# Antibody substitutions at a strand-and-loop surface of Protein L

The binder, an antibody Fv, covered a patch of short strands and loops on Protein L from Pseudomonadota, a surface rich in proline and histidine. All structures and effects on binding were computational predictions, and none was measured.

Target sequence: MAQYKHGNFLHKSDHSEYDKKYSPGTEAPNPGIYRCVSCGDEIGIAKGHVLPPQNHHQHAPGAGKIEWQLVVFAQQRK

Starting design: VH: QVQLKESGPGLVAPSQSLSITCTVSGFSLTSYGVHWVRQPPGKGLEWLGVIWYGGGTGYNSALMSRLSINRDNSKSQVFLKLNSLQTDDTAIYYCAREGGFNKYALAYWGQGTLVTVSA VL: DIQMTQSPASLSASVGETVTITCRASENLYKLYAWYQHKQGKSPQLLVYNAKRLAEGVPSRFSGSGSGTQFSLKINSLQPEDFGSYYCQHNYSKPWTFGGGTKLEIK

Folding the sequences together gives this model.
Amino acid sequence: MAQYKHGNFLHKSDHSEYDKKYSPGTEAPNPGIYRCVSCGDEIGIAKGHVLPPQNHHQHAPGAGKIEWQLVVFAQQRK
Amino acid sequence: QVQLKESGPGLVAPSQSLSITCTVSGFSLTSYGVHWVRQPPGKGLEWLGVIWYGGGTGYNSALMSRLSINRDNSKSQVFLKLNSLQTDDTAIYYCAREGGFNKYALAYWGQGTLVTVSA
Amino acid sequence: DIQMTQSPASLSASVGETVTITCRASENLYKLYAWYQHKQGKSPQLLVYNAKRLAEGVPSRFSGSGSGTQFSLKINSLQPEDFGSYYCQHNYSKPWTFGGGTKLEIK
């Protein structure tokens, strides 16, 4: 689970994008931190980069599908 | 510059064990996964397994009962062991490094080492 | 395991022609597949990764196209150095299965 210290720099959001799940091999629609819904592994990824397959361990037989879910949106100033 | 080099026994008898060492340079084993691939004579490429940067392993399901992959990060070496050899394990064996994040493929390859399994 | 069916198994073409090699996967790979060239006596060489990205140093006459279930490698304007074997591979899940290969003979 990602750690942080200065919570006043983070904004809680209820946007529906945080509820979406993406297959490995799709392009990340938003930059930020994503979490694997099966194992809890977290990655930082740029927008448009390909969401990875299994990173560094074998999922147990019967584990859920590998899917990536946005945890923290890296908001760029415009 | 990234380099990988396989070192194996050349000739091995059936029923014995094969051990091959992949020596790497230009990168840390704690930063990139290393895979093993073989090609039997006259046949295509066959993926054997991987040791990922975190130390986890994955194996070809047809071979997983006989196959293990280990590493020594301080020596920059990855080891392939294949037990209970048969003559159809004769092949050129390669080690290869992943391209890394957002480059999901085998980007750097060793020169290969021929292993012949023969009585 | 994901099945990878590569066609054709062999192909002859003349210098200057355009050829296409195709792979079919039993599951949707999304963009998690790659293409390699393997010449006799040499190590395999990555050509295309993440579906359509050219590897460094690979000529632009090579291109990937298609979907996560059926995808192709196209070689425009064949050169004498393009003969050899070609393999697709997925990296969606273990095992990272290769296609059966295509032997490309020029002339």

Binder residues carry H: (heavy chain) or L: (light chain), and target residues have no prefix. Numbering is sequential along each chain. Initially, CDR-H2 lay against Asn55 to His57, CDR-H3 against Ile43, Ile45 and His49 to Pro53, and the light chain mainly against Ser23 to Glu27. Each variant was built on and compared with the best design so far, called the working design.

## Variant 1

As a result of H:Tyr53Arg + H:Phe101Trp + L:Leu32Tyr, predicted affinity fell sharply. No reliable complex emerged. In CDR-L1, L:Leu32 had nestled against Pro24, Gly25 and Pro53, where tyrosine may have been too bulky, although either heavy-chain change could also have been responsible.

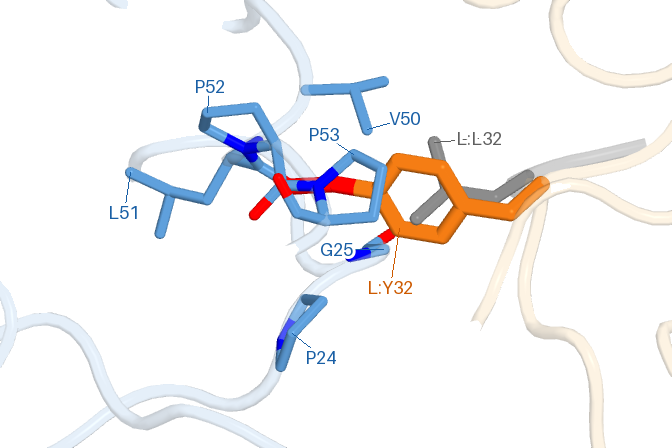
L:Leu32Tyr near Pro24, Gly25 and Pro53, with the old side chain gray, the new one orange and target residues blue. These views use one predicted model apiece and draw its polar contacts as dashes; the description keeps to bonds found in a majority of the models.

## Variant 2

Binding after H:Trp52Tyr + H:Tyr53Ser + H:Gly54Asp was predicted to be worse than that of the working design. H:Tyr52 kept tryptophan's contacts with Asn55 to His57, and H:Asp54 reached His57. However, H:Ser53 only grazed His56, and L:Lys94 left Gln58. Reduced aromatic surface or the added negative charge may have contributed.

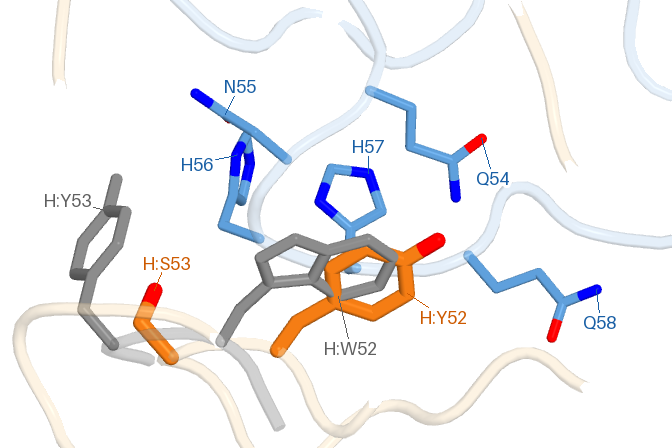
H:Trp52Tyr + H:Tyr53Ser beside Asn55, His56 and His57.

## Variant 3

The H:Tyr53Ser + H:Asn102Ser + L:Lys31Leu variant looked like a worse binder in the model. H:Ser53 hydrogen-bonded to His56, but the shorter H:Ser102 lost asparagine's hydrogen bond to the Val50 backbone. L:Leu31 kept the backbone pairing with Gly25 but, being uncharged, gave up the salt bridge to Glu27. These polar losses plausibly outweighed the gain.

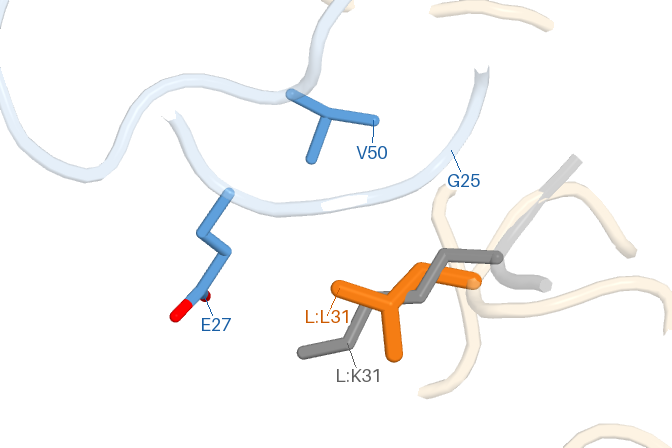
L:Lys31Leu beside Gly25, Glu27 and Val50.

## Variant 4

Had the binder taken on H:Gly54Glu + L:Tyr30Thr, the expected result would have been a loss of binding. H:Glu54 hydrogen-bonded to His57 but approached Asp41, which may have repelled it. L:Thr30 bonded to the Pro24 backbone yet covered only Gly25, whereas tyrosine had also spanned Ser23 and Thr26. The hydrogen bond from L:Tyr92 to Ser23 disappeared too.

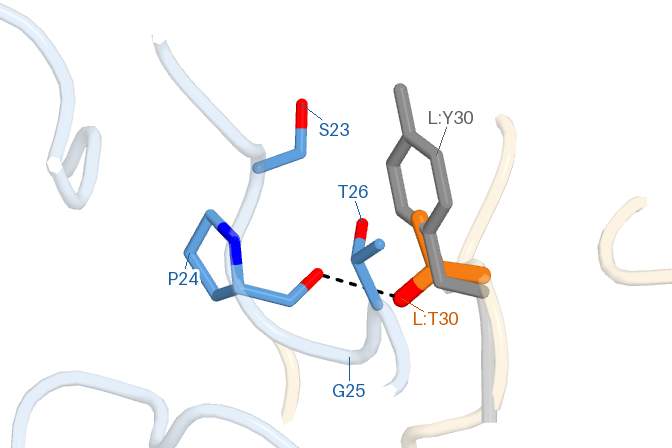
L:Tyr30Thr alongside Ser23 to Thr26.

## Variant 5

H:Trp52Phe + H:Tyr53Lys + L:Leu32Phe probably impaired binding severely, according to the prediction. The binder could not be placed with confidence. As in variant 1, an aromatic ring at L:32 accompanied a positive charge at H:53, so their effects could not be separated.

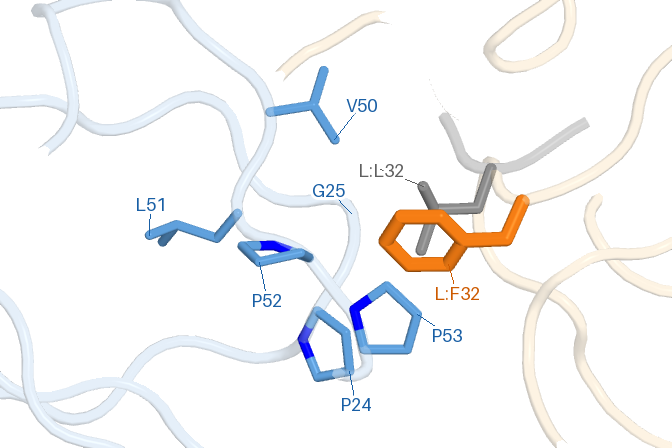
L:Leu32Phe near Pro24, Gly25 and Pro53.

## Variant 6

For binding to the target, H:Phe101Ser + H:Tyr104His was predicted to be beneficial, and this variant became the working design. H:His104 preserved tyrosine's hydrogen bond to the Val50 backbone and its packing on Val50, Pro52 and Pro53. H:Ser101 gave up phenylalanine's contacts with Ile43, Ile45 and Pro52 and merely brushed His49. L:Lys31 gained contact with Val50, while L:Lys94 left Gln58. The contacts did not readily explain the improvement.

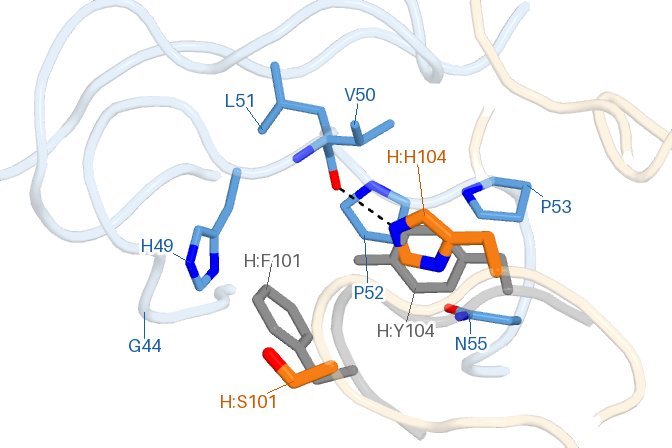
H:Phe101Ser + H:Tyr104His near His49 to Pro53.

## Variant 7

With H:Ser101Arg + H:Asn102Pro + L:Asn91Lys, computed affinity dropped steeply. No dependable binding position was found. Proline could not have supplied asparagine's hydrogen bond to Val50 and may have distorted CDR-H3. L:Lys91 also introduced a long, charged chain where asparagine had skimmed the nonpolar Pro53.

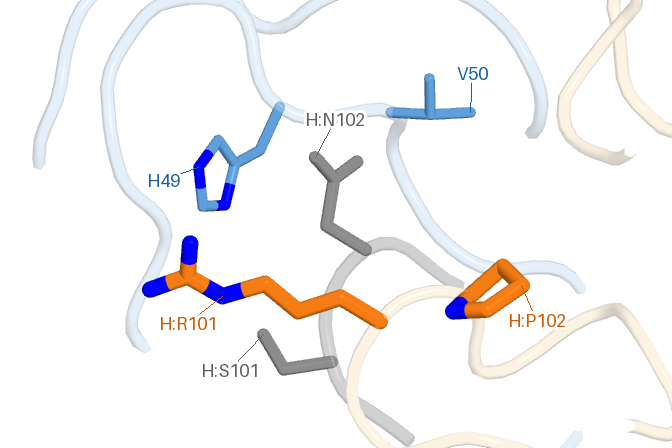
H:Ser101Arg + H:Asn102Pro near His49 and Val50, overlaid on the earlier design's pose.

## Variant 8

Modelled binding after H:Gly56Glu + L:Leu32Arg was far worse than that of the working design. The complex was again poorly defined. Arginine probably suited leucine's proline-lined site badly, although replacing the flexible glycine near Gln58 could also have disturbed CDR-H2.

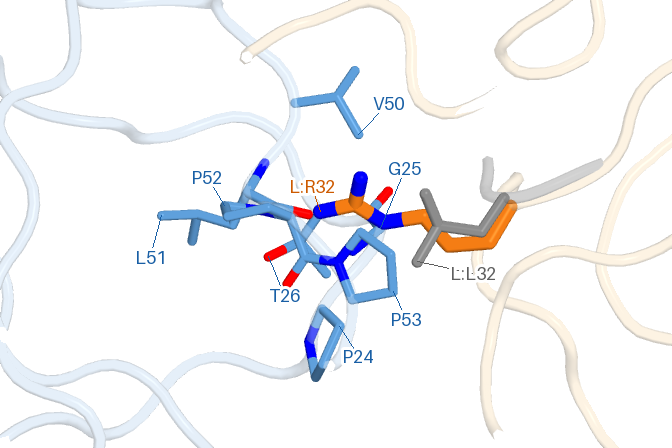
L:Leu32Arg near Pro24, Gly25 and Pro53, overlaid on the earlier design's pose.

## Variant 9

The H:Tyr53Ser + H:Ser101Tyr + H:His104Tyr variant looked like a better binder in the model and became the working design. Unlike serine, H:Tyr101 packed against Ile45 and His49, and it hydrogen-bonded to His49 and the Ala46 backbone. The restored H:Tyr104 kept the Val50 hydrogen bond and added contact with Leu51. These gains plausibly outweighed the packing on His56 lost at H:53. Because H:Ser53 also appeared in variants 2 and 3, its own effect remained unclear.

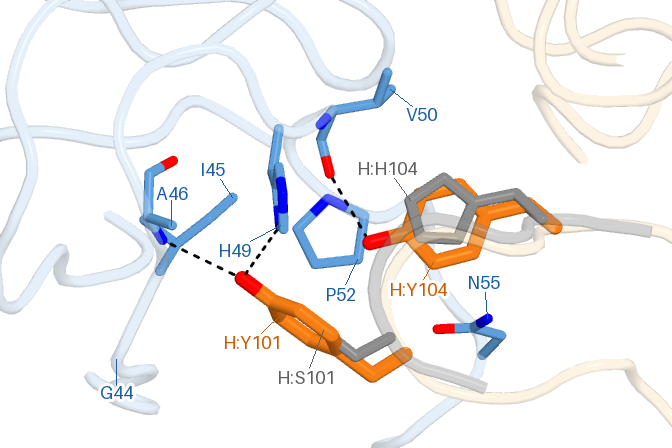
H:Ser101Tyr + H:His104Tyr near Ile45, Ala46, His49 and Val50.

## Variant 10

Had the binder adopted H:Trp52Tyr + H:Tyr101Arg + H:Tyr104Phe, the predicted result would have been a large loss of binding. H:Arg101 traded all of tyrosine's contacts for a hydrogen bond to the Gly44 backbone. H:Phe104, lacking a hydroxyl, lost the bond to Val50 and also left Leu51. H:Tyr52 touched Asn55 and His56, whereas tryptophan had by then settled on Gln54, Asn55 and Gln58. A weakened CDR-H3 grip was a likely cause.

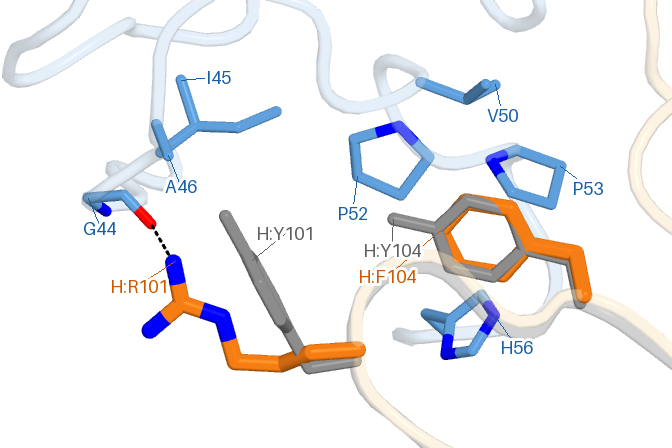
H:Tyr101Arg + H:Tyr104Phe near Gly44, Ile45, Val50 and Pro52.

## Variant 11

H:Tyr101Phe + H:Tyr104Phe + L:Leu32Tyr probably weakened binding greatly, as judged by the model. No credible pose remained. The phenylalanines removed the hydroxyls available for bonding to Ala46, His49 and Val50, but tyrosine at L:32 was an equally plausible culprit.

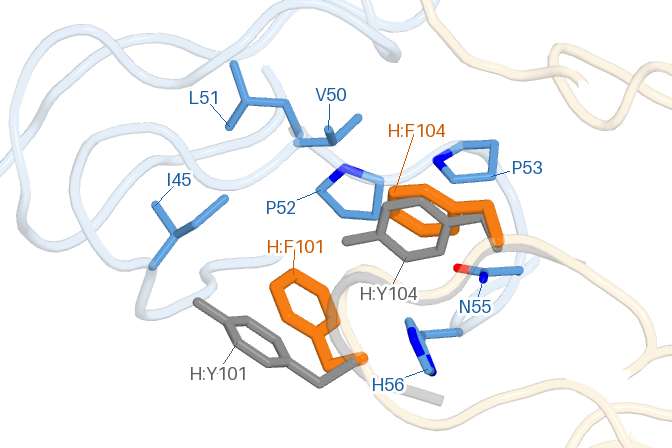
H:Tyr101Phe + H:Tyr104Phe near Ile45 and Val50 to Pro53, overlaid on the earlier design's pose.

## Variant 12

For target binding, H:Tyr104Leu + L:Leu32Tyr was computed to be strongly detrimental. The binder's placement was uncertain. Both original residues had touched Pro53, but exchanging their side chains evidently did not preserve the fit, and leucine offered no hydrogen-bond donor for Val50.

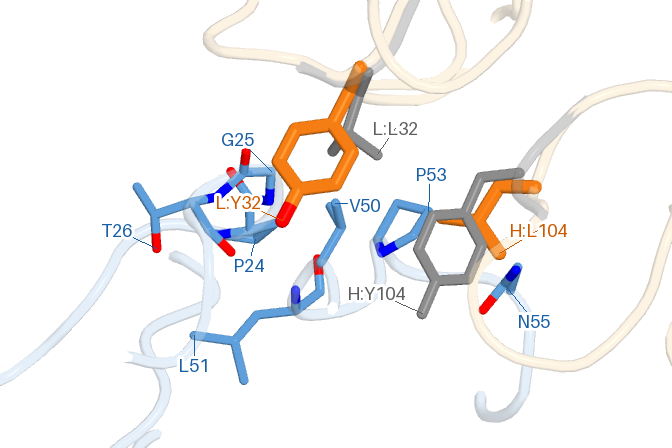
H:Tyr104Leu + L:Leu32Tyr near Pro24, Val50 and Pro53, overlaid on the earlier design's pose.

## Variant 13

Following H:Tyr101Thr + L:Lys31Arg + L:Asn91Ser, predicted affinity decreased markedly. L:Arg31 reproduced lysine's contacts, including the Glu27 salt bridge, and L:Ser91 stayed at the fringe of Pro53. H:Thr101 made no lasting contact, so losing tyrosine's interactions seemed the likeliest cause, even though the similarly small serine had been tolerated in variant 6.

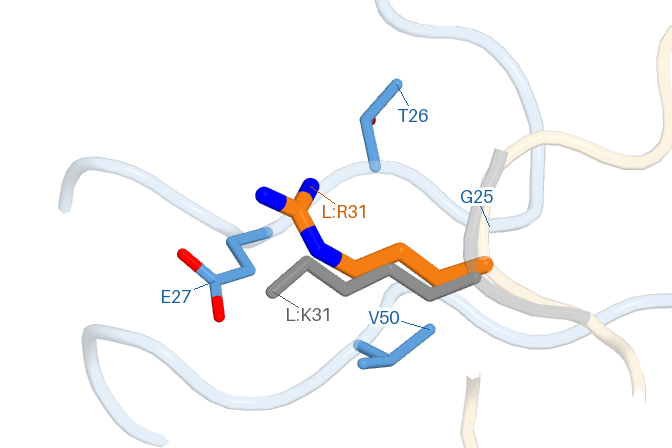
L:Lys31Arg beside Gly25, Glu27 and Val50.

## Variant 14

Binding after L:Leu32Met + L:Tyr92Asn was expected to be much weaker than that of the working design. L:Met32 retained Gly25 and Pro53 but lost Pro24. In CDR-L3, L:Asn92 lost tyrosine's hydrogen bond to Ser23 and made only glancing contact with Pro24 and Pro53. Together, the substitutions left Pro24 largely uncovered, which may explain the decline.

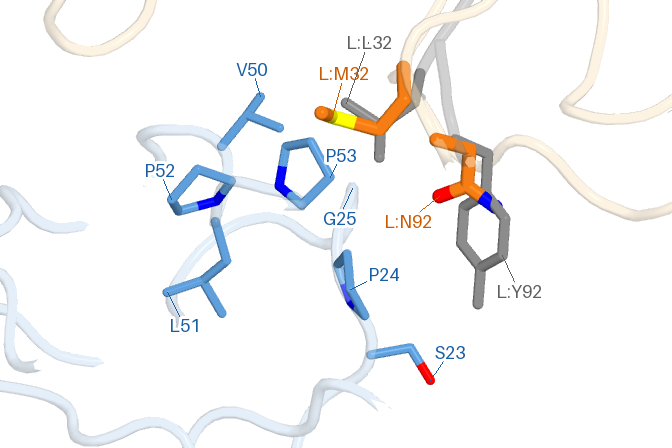
L:Leu32Met + L:Tyr92Asn near Ser23, Pro24 and Pro53.

## Variant 15

The H:Gly56Asp + H:Tyr101Arg + H:Asn102Thr variant looked like a far poorer binder in the prediction. It yielded no trustworthy complex. The CDR-H3 substitutions removed side chains that had engaged Ile45, Ala46, His49 and Val50, although an acidic residue at H:56, as in variant 8, may also have contributed.

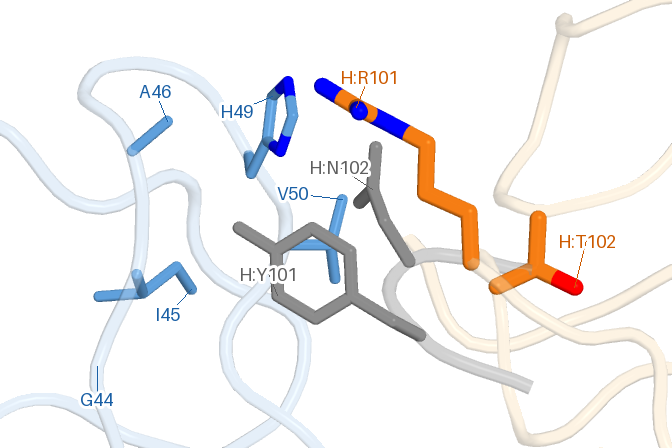
H:Tyr101Arg + H:Asn102Thr near Ile45, Ala46, His49 and Val50, overlaid on the earlier design's pose.

## The final design and the target's preferences

Variant 9 was the best design overall, differing from the start by H:Tyr53Ser + H:Phe101Tyr. It was predicted to bind far better than the starting design, with moderate confidence in the modelled interface.

Final design: VH: QVQLKESGPGLVAPSQSLSITCTVSGFSLTSYGVHWVRQPPGKGLEWLGVIWSGGGTGYNSALMSRLSINRDNSKSQVFLKLNSLQTDDTAIYYCAREGGYNKYALAYWGQGTLVTVSA VL: DIQMTQSPASLSASVGETVTITCRASENLYKLYAWYQHKQGKSPQLLVYNAKRLAEGVPSRFSGSGSGTQFSLKINSLQPEDFGSYYCQHNYSKPWTFGGGTKLEIK

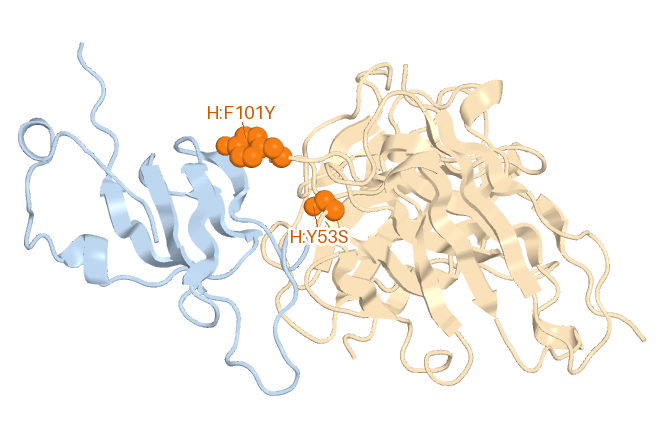
The final complex, with the target pale blue, the binder pale orange and the side chains that differ from the start as orange spheres.

The predictions favored CDR-H3 side chains that combined packing with hydrogen bonding: tyrosine at H:101 against Ile45, Ala46 and His49, asparagine at H:102, and a polar ring at H:104 over Val50 to Pro53. Tyrosine filled that last role in the best design, and histidine was also compatible. H:Trp52 covered the neighboring loop, while H:53 did not need to be aromatic.

On the light chain, the predictions favored tyrosines at L:30 and L:92 around Ser23 and Pro24, a positive charge at L:31 facing Glu27, and leucine at L:32 between Pro24 and Pro53.

The changes to avoid were aromatic or charged residues at L:32, acidic residues at H:54 or H:56, arginine at H:101, and side chains at H:102 or H:104 that lost the hydrogen bond to Val50. These preferences remained inferences, because no substitution was tested alone.